A nanobody against a Burkholderia helix-turn-helix protein

The surface covered by this nanobody consisted mostly of loops and neighbouring helices, with acidic side chains beside hydrophobic ones. It belonged to a helix-turn-helix domain-containing protein from Burkholderia. All structures and outcomes here were computed, and none was measured.

Target sequence: MSLHHENLAWEIELPSVKKIVLLAIARAANLNNRECCPSVQHLAFKCGLSESAVRSGIEALVELGLLEVMKVPGKGRVYRVMLGVEQPA

Starting nanobody, numbered sequentially along its chain: QVQLQESGGGSVQAGGSLTLSCAASGYTSRIYEMGWFRQAPGKENEGVAAINIFNGRTTYADSVKGRFTISRDNAKDTVYLRMNSLKPEDTAIYYCASKSITEDGGRPYKYWGQGTQVTVSS

Structure prediction before any mutation:
């Protein structure tokens, strides 16, 4: 859980559905590696959205470069928040 | 409303180097991607390089891979295109462009600079 990544997410100007989904994922993310594994069902509960709206919000955030999604054996989907990232070398 | 101002264009001999800059101003808080395009006489507009503001990922046209490098200084809302090993076929007007976040997701490049000429002579 990371208040740091949540604070960074507040600074991103986004439409409301994308914004609340980003905030929920960023708060759940580990401070050190920026990753978390919340279920879509859990995110829908936290955001007050349907599961369909959460999935659409995640897809949009990936397209914008704010999230990365990985499938990890044994963990399912892992989200990585791309907040406060330095430029790659 | 976003304004983009290119600089750094000019003439060089083949094998030379130039660095282009593009400074964004105005309503920049929704910019999520910036890039460079070019148009040579008699050719279609071609994407050259792009960089994502949040994750720093870059893309390049095949014709420039290994020779050109795009980078961004987020504190200055400025992107750079470092062009090495320039060839006569790189001669073109180079345009900076940006994408902004909208209600329906990202959009095609909406804001464009005025262009800067790059001329590479043999």
């Amino acid at each position: 859980m990371s208040l740091h990544h949540e604070n960074l997410a507040w600074e991103i100007e986004l439409p409301s559905v994308k914004k609340i989904v980003l905030l929920a994922i960023a708060r759940a993310a580990n401070l050190n590696n920026r990753e978390c594994c919340p279920s879509v069902q859990h995110l829908a509960f936290k955001c007050g959205l349907s599961e369909s709206a959460v999935r659409s919000g995640i897809e949009a955030l990936v397209e914008l470069g704010l999230l990365e999604v990985m499938k990890v054996p044994g963990k399912g989907r892992v989200y990585r928040v791309m907040l406060g990232v330095e430029q790659p070398a | 409303q976003v304004q983009l101002q290119e600089s750094g264009g000019g003439s060089v001999q083949a094998g030379g180097s130039l660095t282009l800059s593009c400074a964004a101003s105005g309503y920049t808080s929704r910019i999520y991607e910036m890039g460079w395009f070019r148009q040579a006489p008699g050719k279609e507009n071609e994407g050259v390089a792009a960089i994502n503001i949040f994750n720093g990922r870059t893309t390049y046209a095949d014709s420039v891979k290994g020779r050109f490098t795009i980078s961004r200084d987020n504190a200055k809302d400025t992107v750079y295109l470092r062009m090495n090993s320039l060839k006569p076929e790189d001669t073109a007007i180079y345009y900076c462009a940006s994408k902004s976040i909208t209600e329906d997701g990202g959009r095609p490049y909406k804001y464009w600079g005025q262009g800067t000429q790059v001329t590479v002579s043999s």

Initially, the binder's CDR1 loop gathered around target Glu13, CDR2 lay across target Leu64 to Glu68, and CDR3 reached target Leu14, Pro15 and Lys18. Each trial changed the template, meaning the best design so far.

The first trial put asparagine in place of Tyr32, tryptophan in place of Asn52 and isoleucine in place of Phe54. Tyr32 had rested on target Leu64, Asn52 had hydrogen-bonded to that leucine's backbone, and Phe54 had covered target Ile12, Gly65 and Leu66. The binder was predicted to fall far short of the template. It could not be placed reliably, and no single change could be blamed.

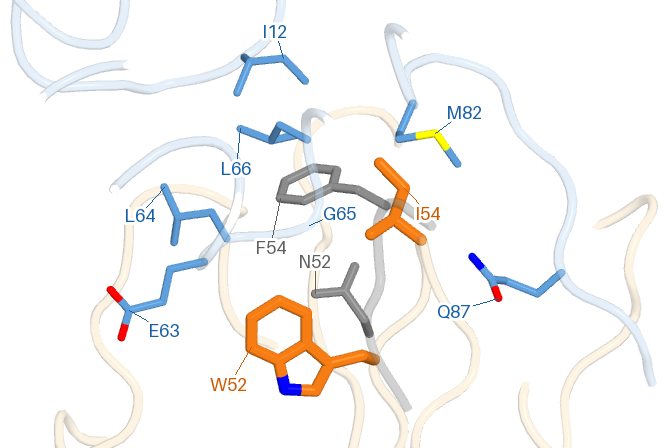
Isoleucine in place of Phe54 and tryptophan in place of Asn52 near target Ile12, Leu64 and Gly65, with old side chains gray, new ones orange and target residues blue. In every panel, a dashed line is a polar contact in that particular model; the text goes by what most predictions agree on, which may be fewer bonds.

The second trial isolated tryptophan in place of Asn52, the partner of the target's Leu64 backbone. In this variant, predicted recognition was far poorer. Tryptophan only grazed target Glu63 and Leu64, the hydrogen bond vanished, and binder Phe54 left target Gly65. The large ring probably spoiled a close fit against the backbone.

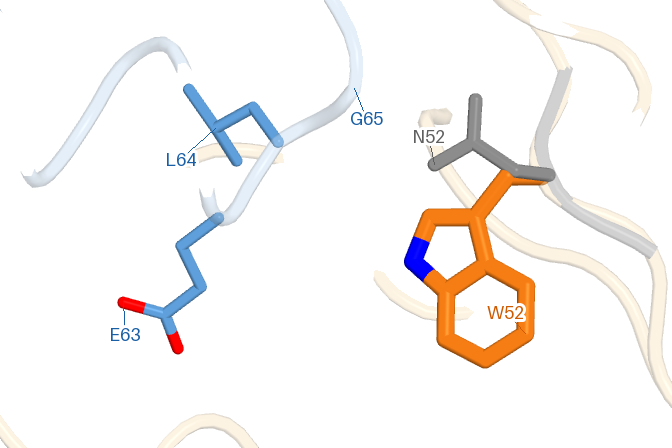
Tryptophan in place of Asn52, with target Glu63, Leu64 and Gly65.

Next came aspartate in place of Tyr32, arginine in place of Asn55 and proline in place of Glu103. The old residues had touched target Leu64, Met82 and Pro15 respectively, and Glu103's backbone had bonded to target Lys18. According to the model, binding likely diminished greatly. No dependable complex emerged, though a charge beside leucine may have contributed.

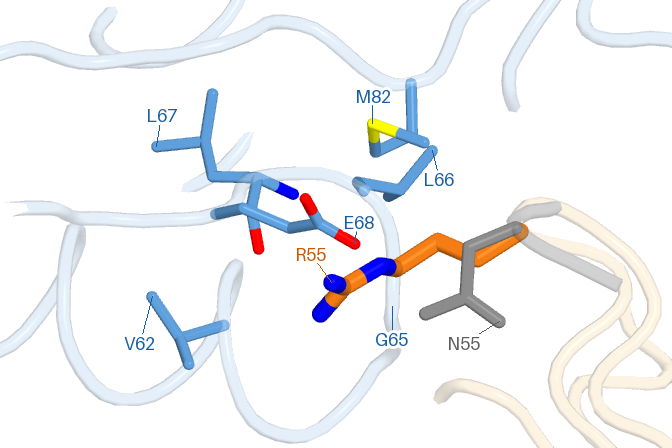
Arginine in place of Asn55, laid onto the earlier pose near target Glu68 and Met82.

The fourth trial put phenylalanine in place of Tyr32, against target Leu64. The binder was predicted to perform like the template, which was retained. The ring kept its contact, suggesting that the hydroxyl was dispensable, and binder Arg107 gained a salt bridge to target Glu63.

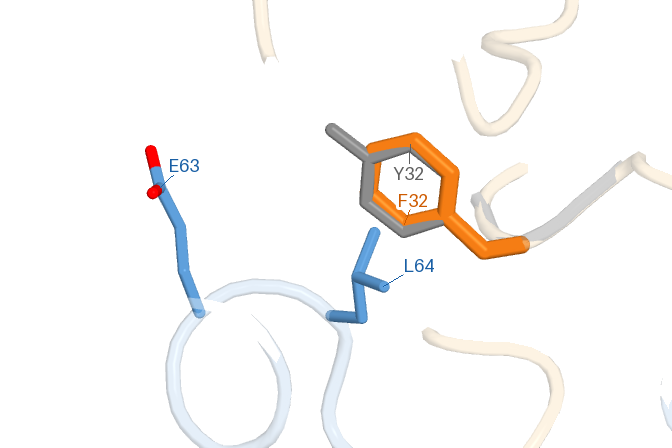
Phenylalanine in place of Tyr32, with target Glu63 and Leu64.

Glycine in place of Ser29, tyrosine in place of Arg30 and leucine in place of Asn55 followed. Ser29 had hydrogen-bonded to target Glu13, Arg30 had paired with its charge, and Asn55 had touched target Met82. Modelled recognition was much poorer, with no trustworthy placement. Removing two polar partners of the glutamate was a plausible cause.

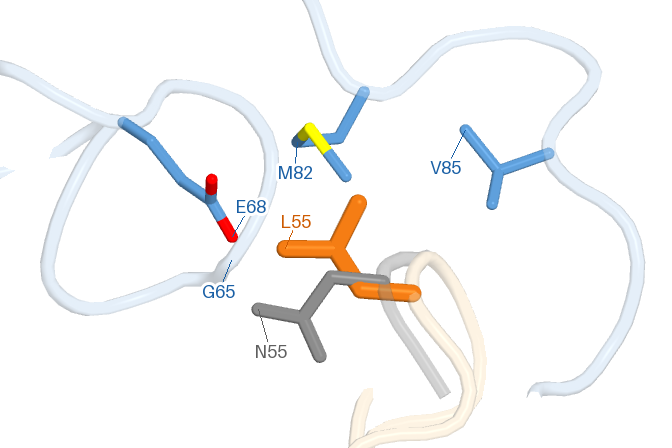
Leucine in place of Asn55, laid onto the earlier pose near target Met82 and Val85.

The sixth trial put isoleucine in place of Tyr27 and histidine in place of Ser29, both hydrogen-bond partners of target Glu13, and leucine in place of Tyr32, on target Leu64. The model indicated much weaker binding. Leu32 kept its contact, but both hydrogen bonds disappeared and the binder shifted, losing CDR3 contacts with target Pro15, Lys18 and Leu64. CDR1 may therefore have helped to orient the whole interface.

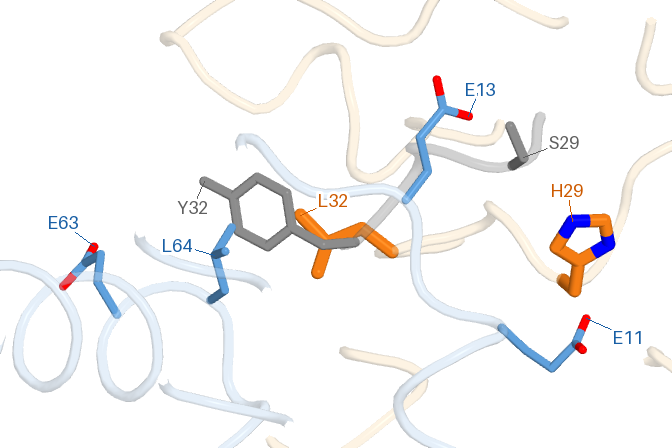
Leucine in place of Tyr32 and histidine in place of Ser29, with target Glu11, Glu13 and Leu64.

The seventh trial put leucine in place of Phe54, which lay against target Ile12, Gly65 and Leu66. The binder was predicted to underperform the template severely and had no reliable position. Hydrophobicity alone seemed insufficient, perhaps because this patch needed a broad, flat ring.

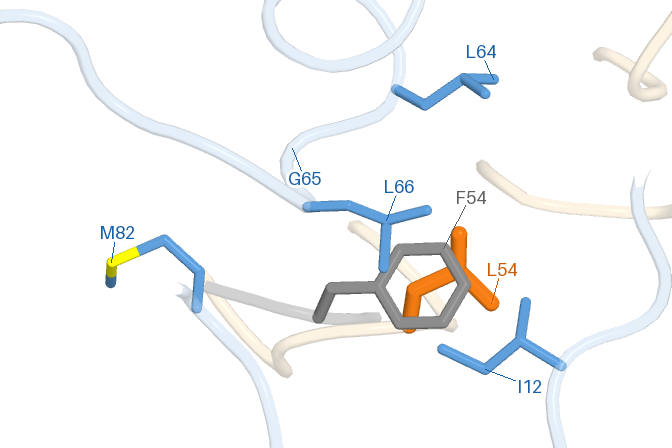
Leucine in place of Phe54, with target Ile12, Gly65 and Leu66.

The eighth trial combined asparagine in place of Ser29, phenylalanine in place of Tyr32 and threonine in place of Gly56. The old residues had, respectively, bonded to target Glu13, rested on Leu64 and brushed Pro88. Predicted recognition improved, and this became the template. Asn29 bonded backbone to backbone with target Glu13, Phe32 kept its contact, and Thr56 met target Gln87. Framework Arg72 and Asn74 gained contacts with target Val85 and Glu86. Since Phe32 alone had been neutral, the gain probably involved the other changes.

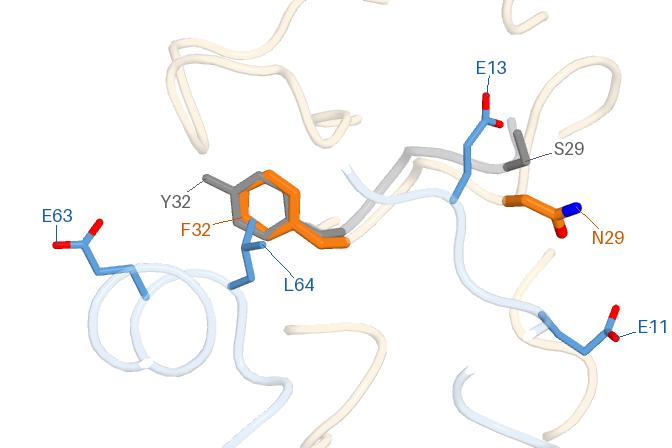
Asparagine in place of Ser29 and phenylalanine in place of Tyr32, with target Glu13 and Leu64.

Then came methionine in place of Asn52, histidine in place of Arg57 and valine in place of Glu103, whose target partners had been the Leu64 backbone, Glu68 and Pro15. By the model's account, binding likely diminished. Met52 offered packing without the hydrogen bond, His57 reduced a salt bridge to a hydrogen bond, and Val103 made no lasting contact. Any of these could have mattered.

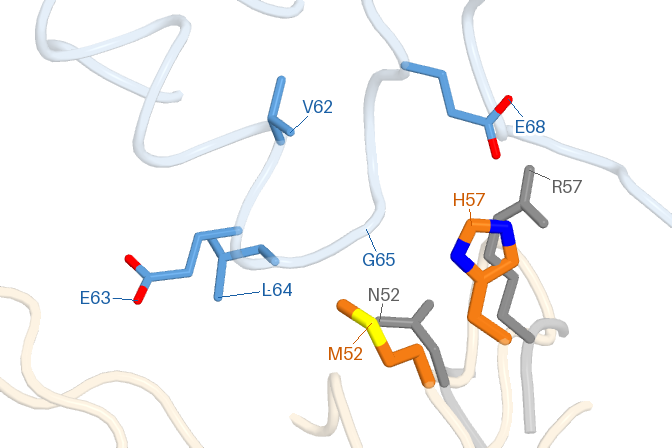
Methionine in place of Asn52 and histidine in place of Arg57, with target Leu64 and Glu68.

The tenth trial put methionine in place of Thr102, which skimmed target Pro15 and Lys18. Predicted performance matched the template, and the change was not kept. Although binder Arg107 paired with target Glu63, methionine only brushed target Lys18, apparently burying little surface.

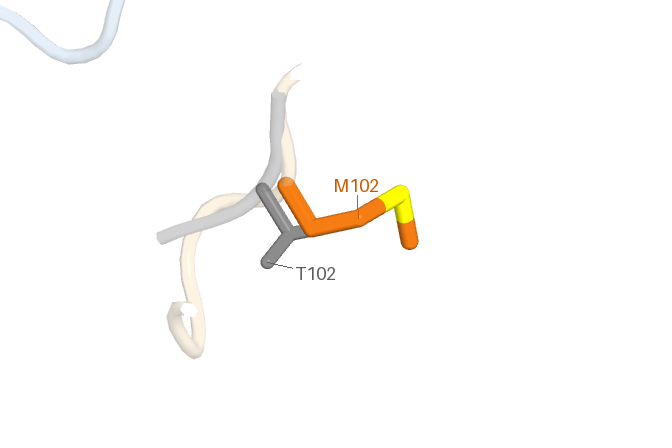
Methionine in place of Thr102, with no target residue close enough to draw.

Histidine in place of Asn29 and serine in place of Asn52 altered residues bonded to the target backbone at Glu13 and Leu64. In this variant, computed recognition was far poorer, and the binder's placement was uncertain. Serine may have been too short or histidine too bulky.

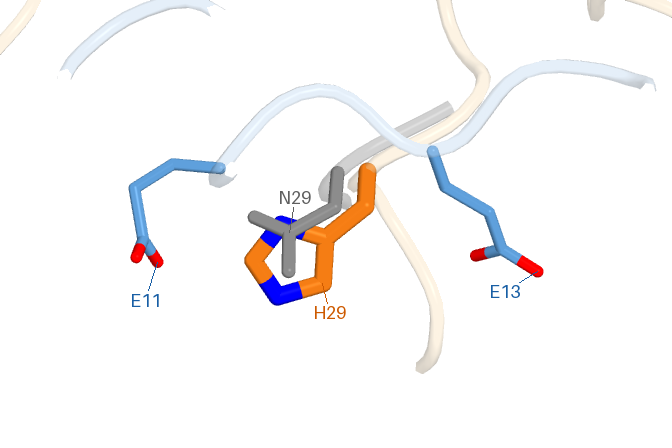
Histidine in place of Asn29, with target Glu11 and Glu13.

The twelfth trial put glycine in place of Thr56 and isoleucine in place of Glu103, which had touched target Gln87 and Pro15. The model suggested weaker binding. Isoleucine still reached the proline, but glycine made no steady contact and binder Asn74 left target Glu86. The looser hold on that loop was the likelier cause.

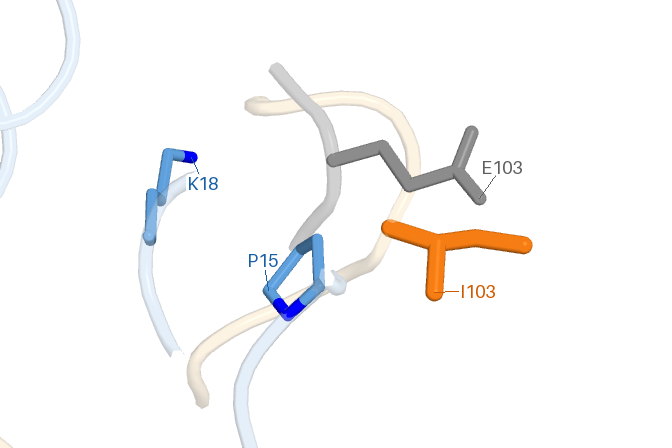
Isoleucine in place of Glu103, with target Pro15 and Lys18.

Next was arginine in place of Tyr27, which by then had no persistent target contact. The binder was predicted to outperform the template and replaced it. Arg27 formed a salt bridge with target Glu13, and binder Arg107 another with target Glu63. A long, positive side chain seemed well suited to the acidic loop.

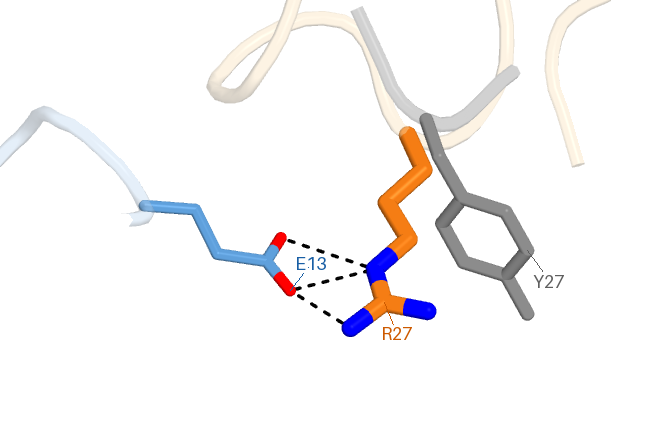
Arginine in place of Tyr27, with target Glu13.

The fourteenth trial put threonine in place of Ile101, which touched target Leu14 and Leu64, and proline in place of Gly106, which had no regular target partner. Predicted recognition improved, and both were carried forward. Thr101 stayed on target Leu14 and hydrogen-bonded to the Glu13 backbone. Binder Arg30 regained its salt bridge to that glutamate, Thr102 settled against it, and Asp104 paired with target Lys18. Pro106 stayed clear of the target but might have stiffened CDR3; the two contributions were not separated.

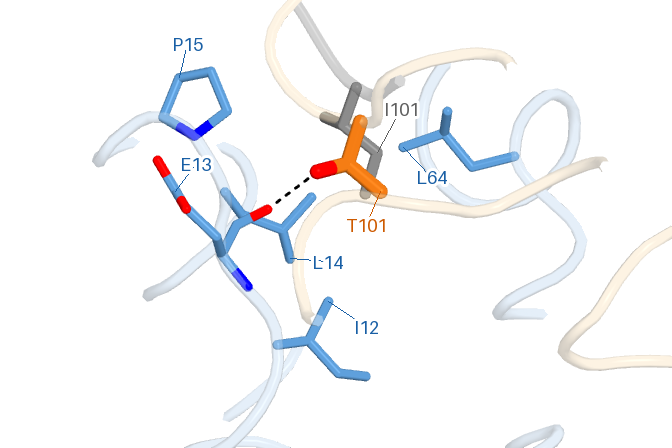
Threonine in place of Ile101, with target Glu13, Leu14 and Leu64.

Glutamine in place of Arg30 and tyrosine in place of Thr101 then altered the salt bridge and backbone partners of target Glu13. According to the model, binding likely fell sharply. Gln30 touched the glutamate without pairing charges, while Tyr101 spread over target Leu14, Pro15 and Leu64 without the hydrogen bond. Added packing apparently could not repay the polar losses.

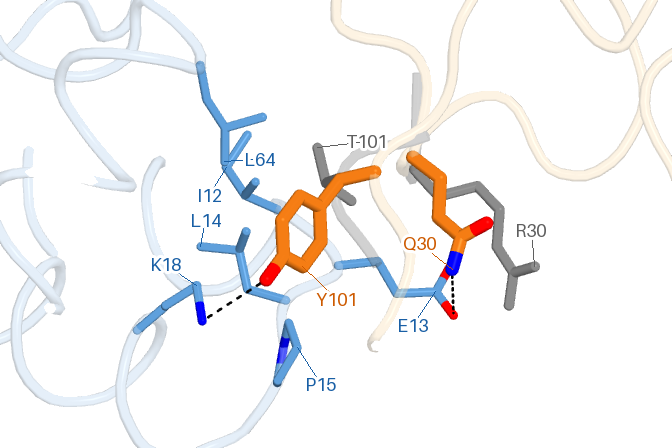
Tyrosine in place of Thr101 and glutamine in place of Arg30, with target Glu13, Leu14 and Pro15.

The sixteenth trial put histidine in place of Asn52, phenylalanine in place of Thr101 and glutamine in place of Glu103. The first two had bonded to the target backbone at Leu64 and Glu13, and the third had grazed target Lys18. The binder was predicted to trail the template by far. His52 kept its bond and new contacts formed, but Phe101 lacked threonine's bond, binder Asp104 lost target Lys18, and binder Phe54 lost target Gly65. The larger rings may have displaced their neighbours.

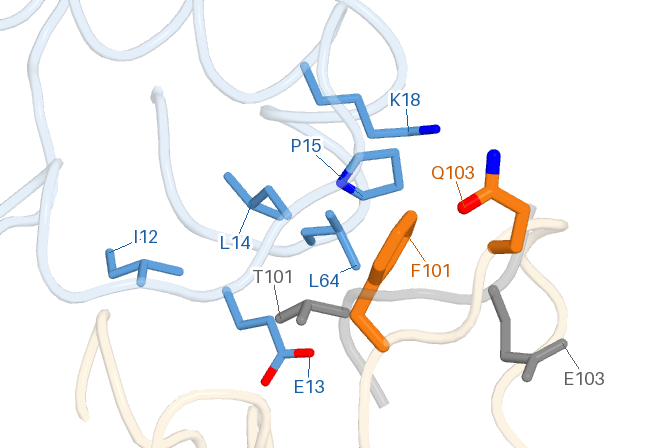
Phenylalanine in place of Thr101 and glutamine in place of Glu103, with target Leu14, Pro15 and Lys18.

Tyrosine in place of Arg27 and leucine in place of Asn52 changed the partners of target Glu13 and the Leu64 backbone. Modelled recognition was poorer than in the template. Tyrosine found no stable contact and leucine only skimmed target Glu63, so both lost polar links probably counted.

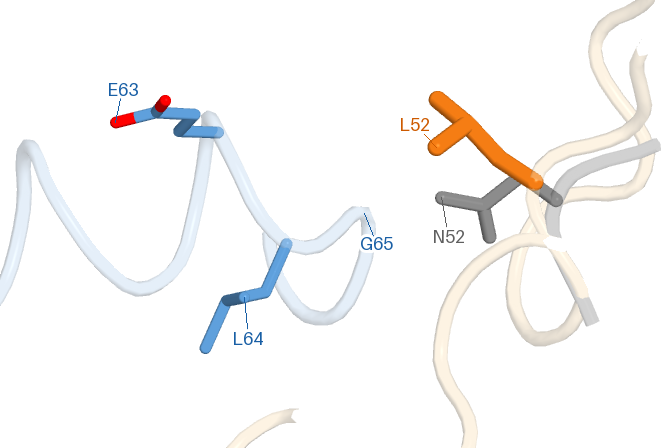
Leucine in place of Asn52, with target Glu63, Leu64 and Gly65.

The eighteenth trial put lysine in place of Arg27, which was salt-bridged to target Glu13. The model suggested little effect on binding, and arginine stayed. Lysine made only glancing contact, so nearby positive charge may have been enough.

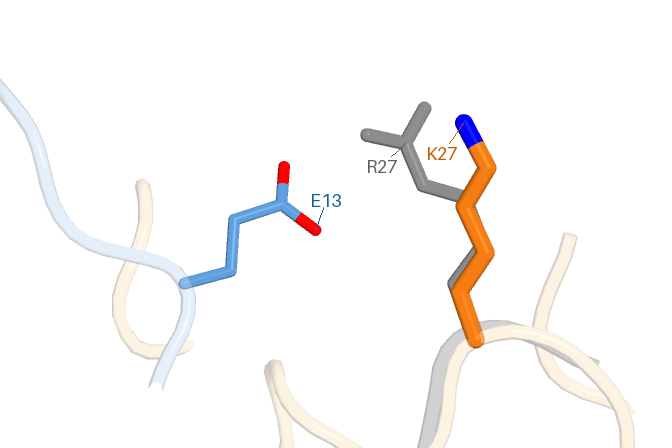
Lysine in place of Arg27, with target Glu13.

The best design came from the fourteenth trial and carried Arg27, Asn29, Phe32, Thr56, Thr101 and Pro106. It was predicted to be far better than the start, with a confidently modelled interface.

Final sequence: QVQLQESGGGSVQAGGSLTLSCAASGRTNRIFEMGWFRQAPGKENEGVAAINIFNTRTTYADSVKGRFTISRDNAKDTVYLRMNSLKPEDTAIYYCASKSTTEDGPRPYKYWGQGTQVTVSS

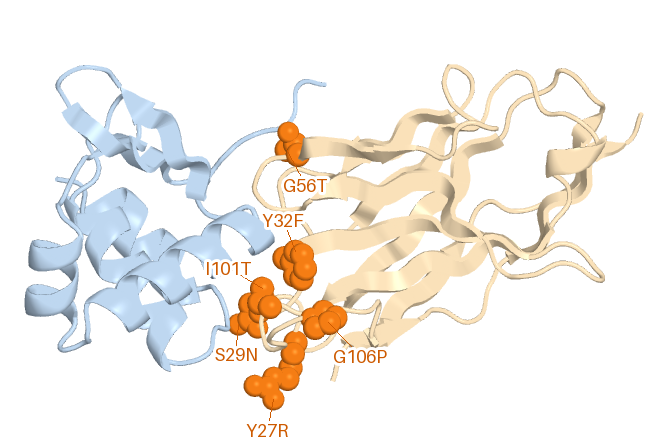
The final complex, with the target pale blue, the binder pale orange and side chains differing from the start as orange spheres.

The predictions favored a binder that surrounded target Glu13, with positive charge at position 27, arginine at 30 and hydrogen bonds to the target backbone from Asn29 and Thr101. Around target Leu64 they favored tyrosine or phenylalanine at binder position 32, asparagine at 52 and phenylalanine at 54. Binder Thr56 against target Gln87, and salt bridges from binder Asp104 and Arg107 to target Lys18 and Glu63, accompanied the gains. The predictions disfavored leucine at 54 and tryptophan at 52 individually. Every other replacement of Asn52, and both aromatic residues tried at 101, also appeared in poorer designs, though always alongside other changes.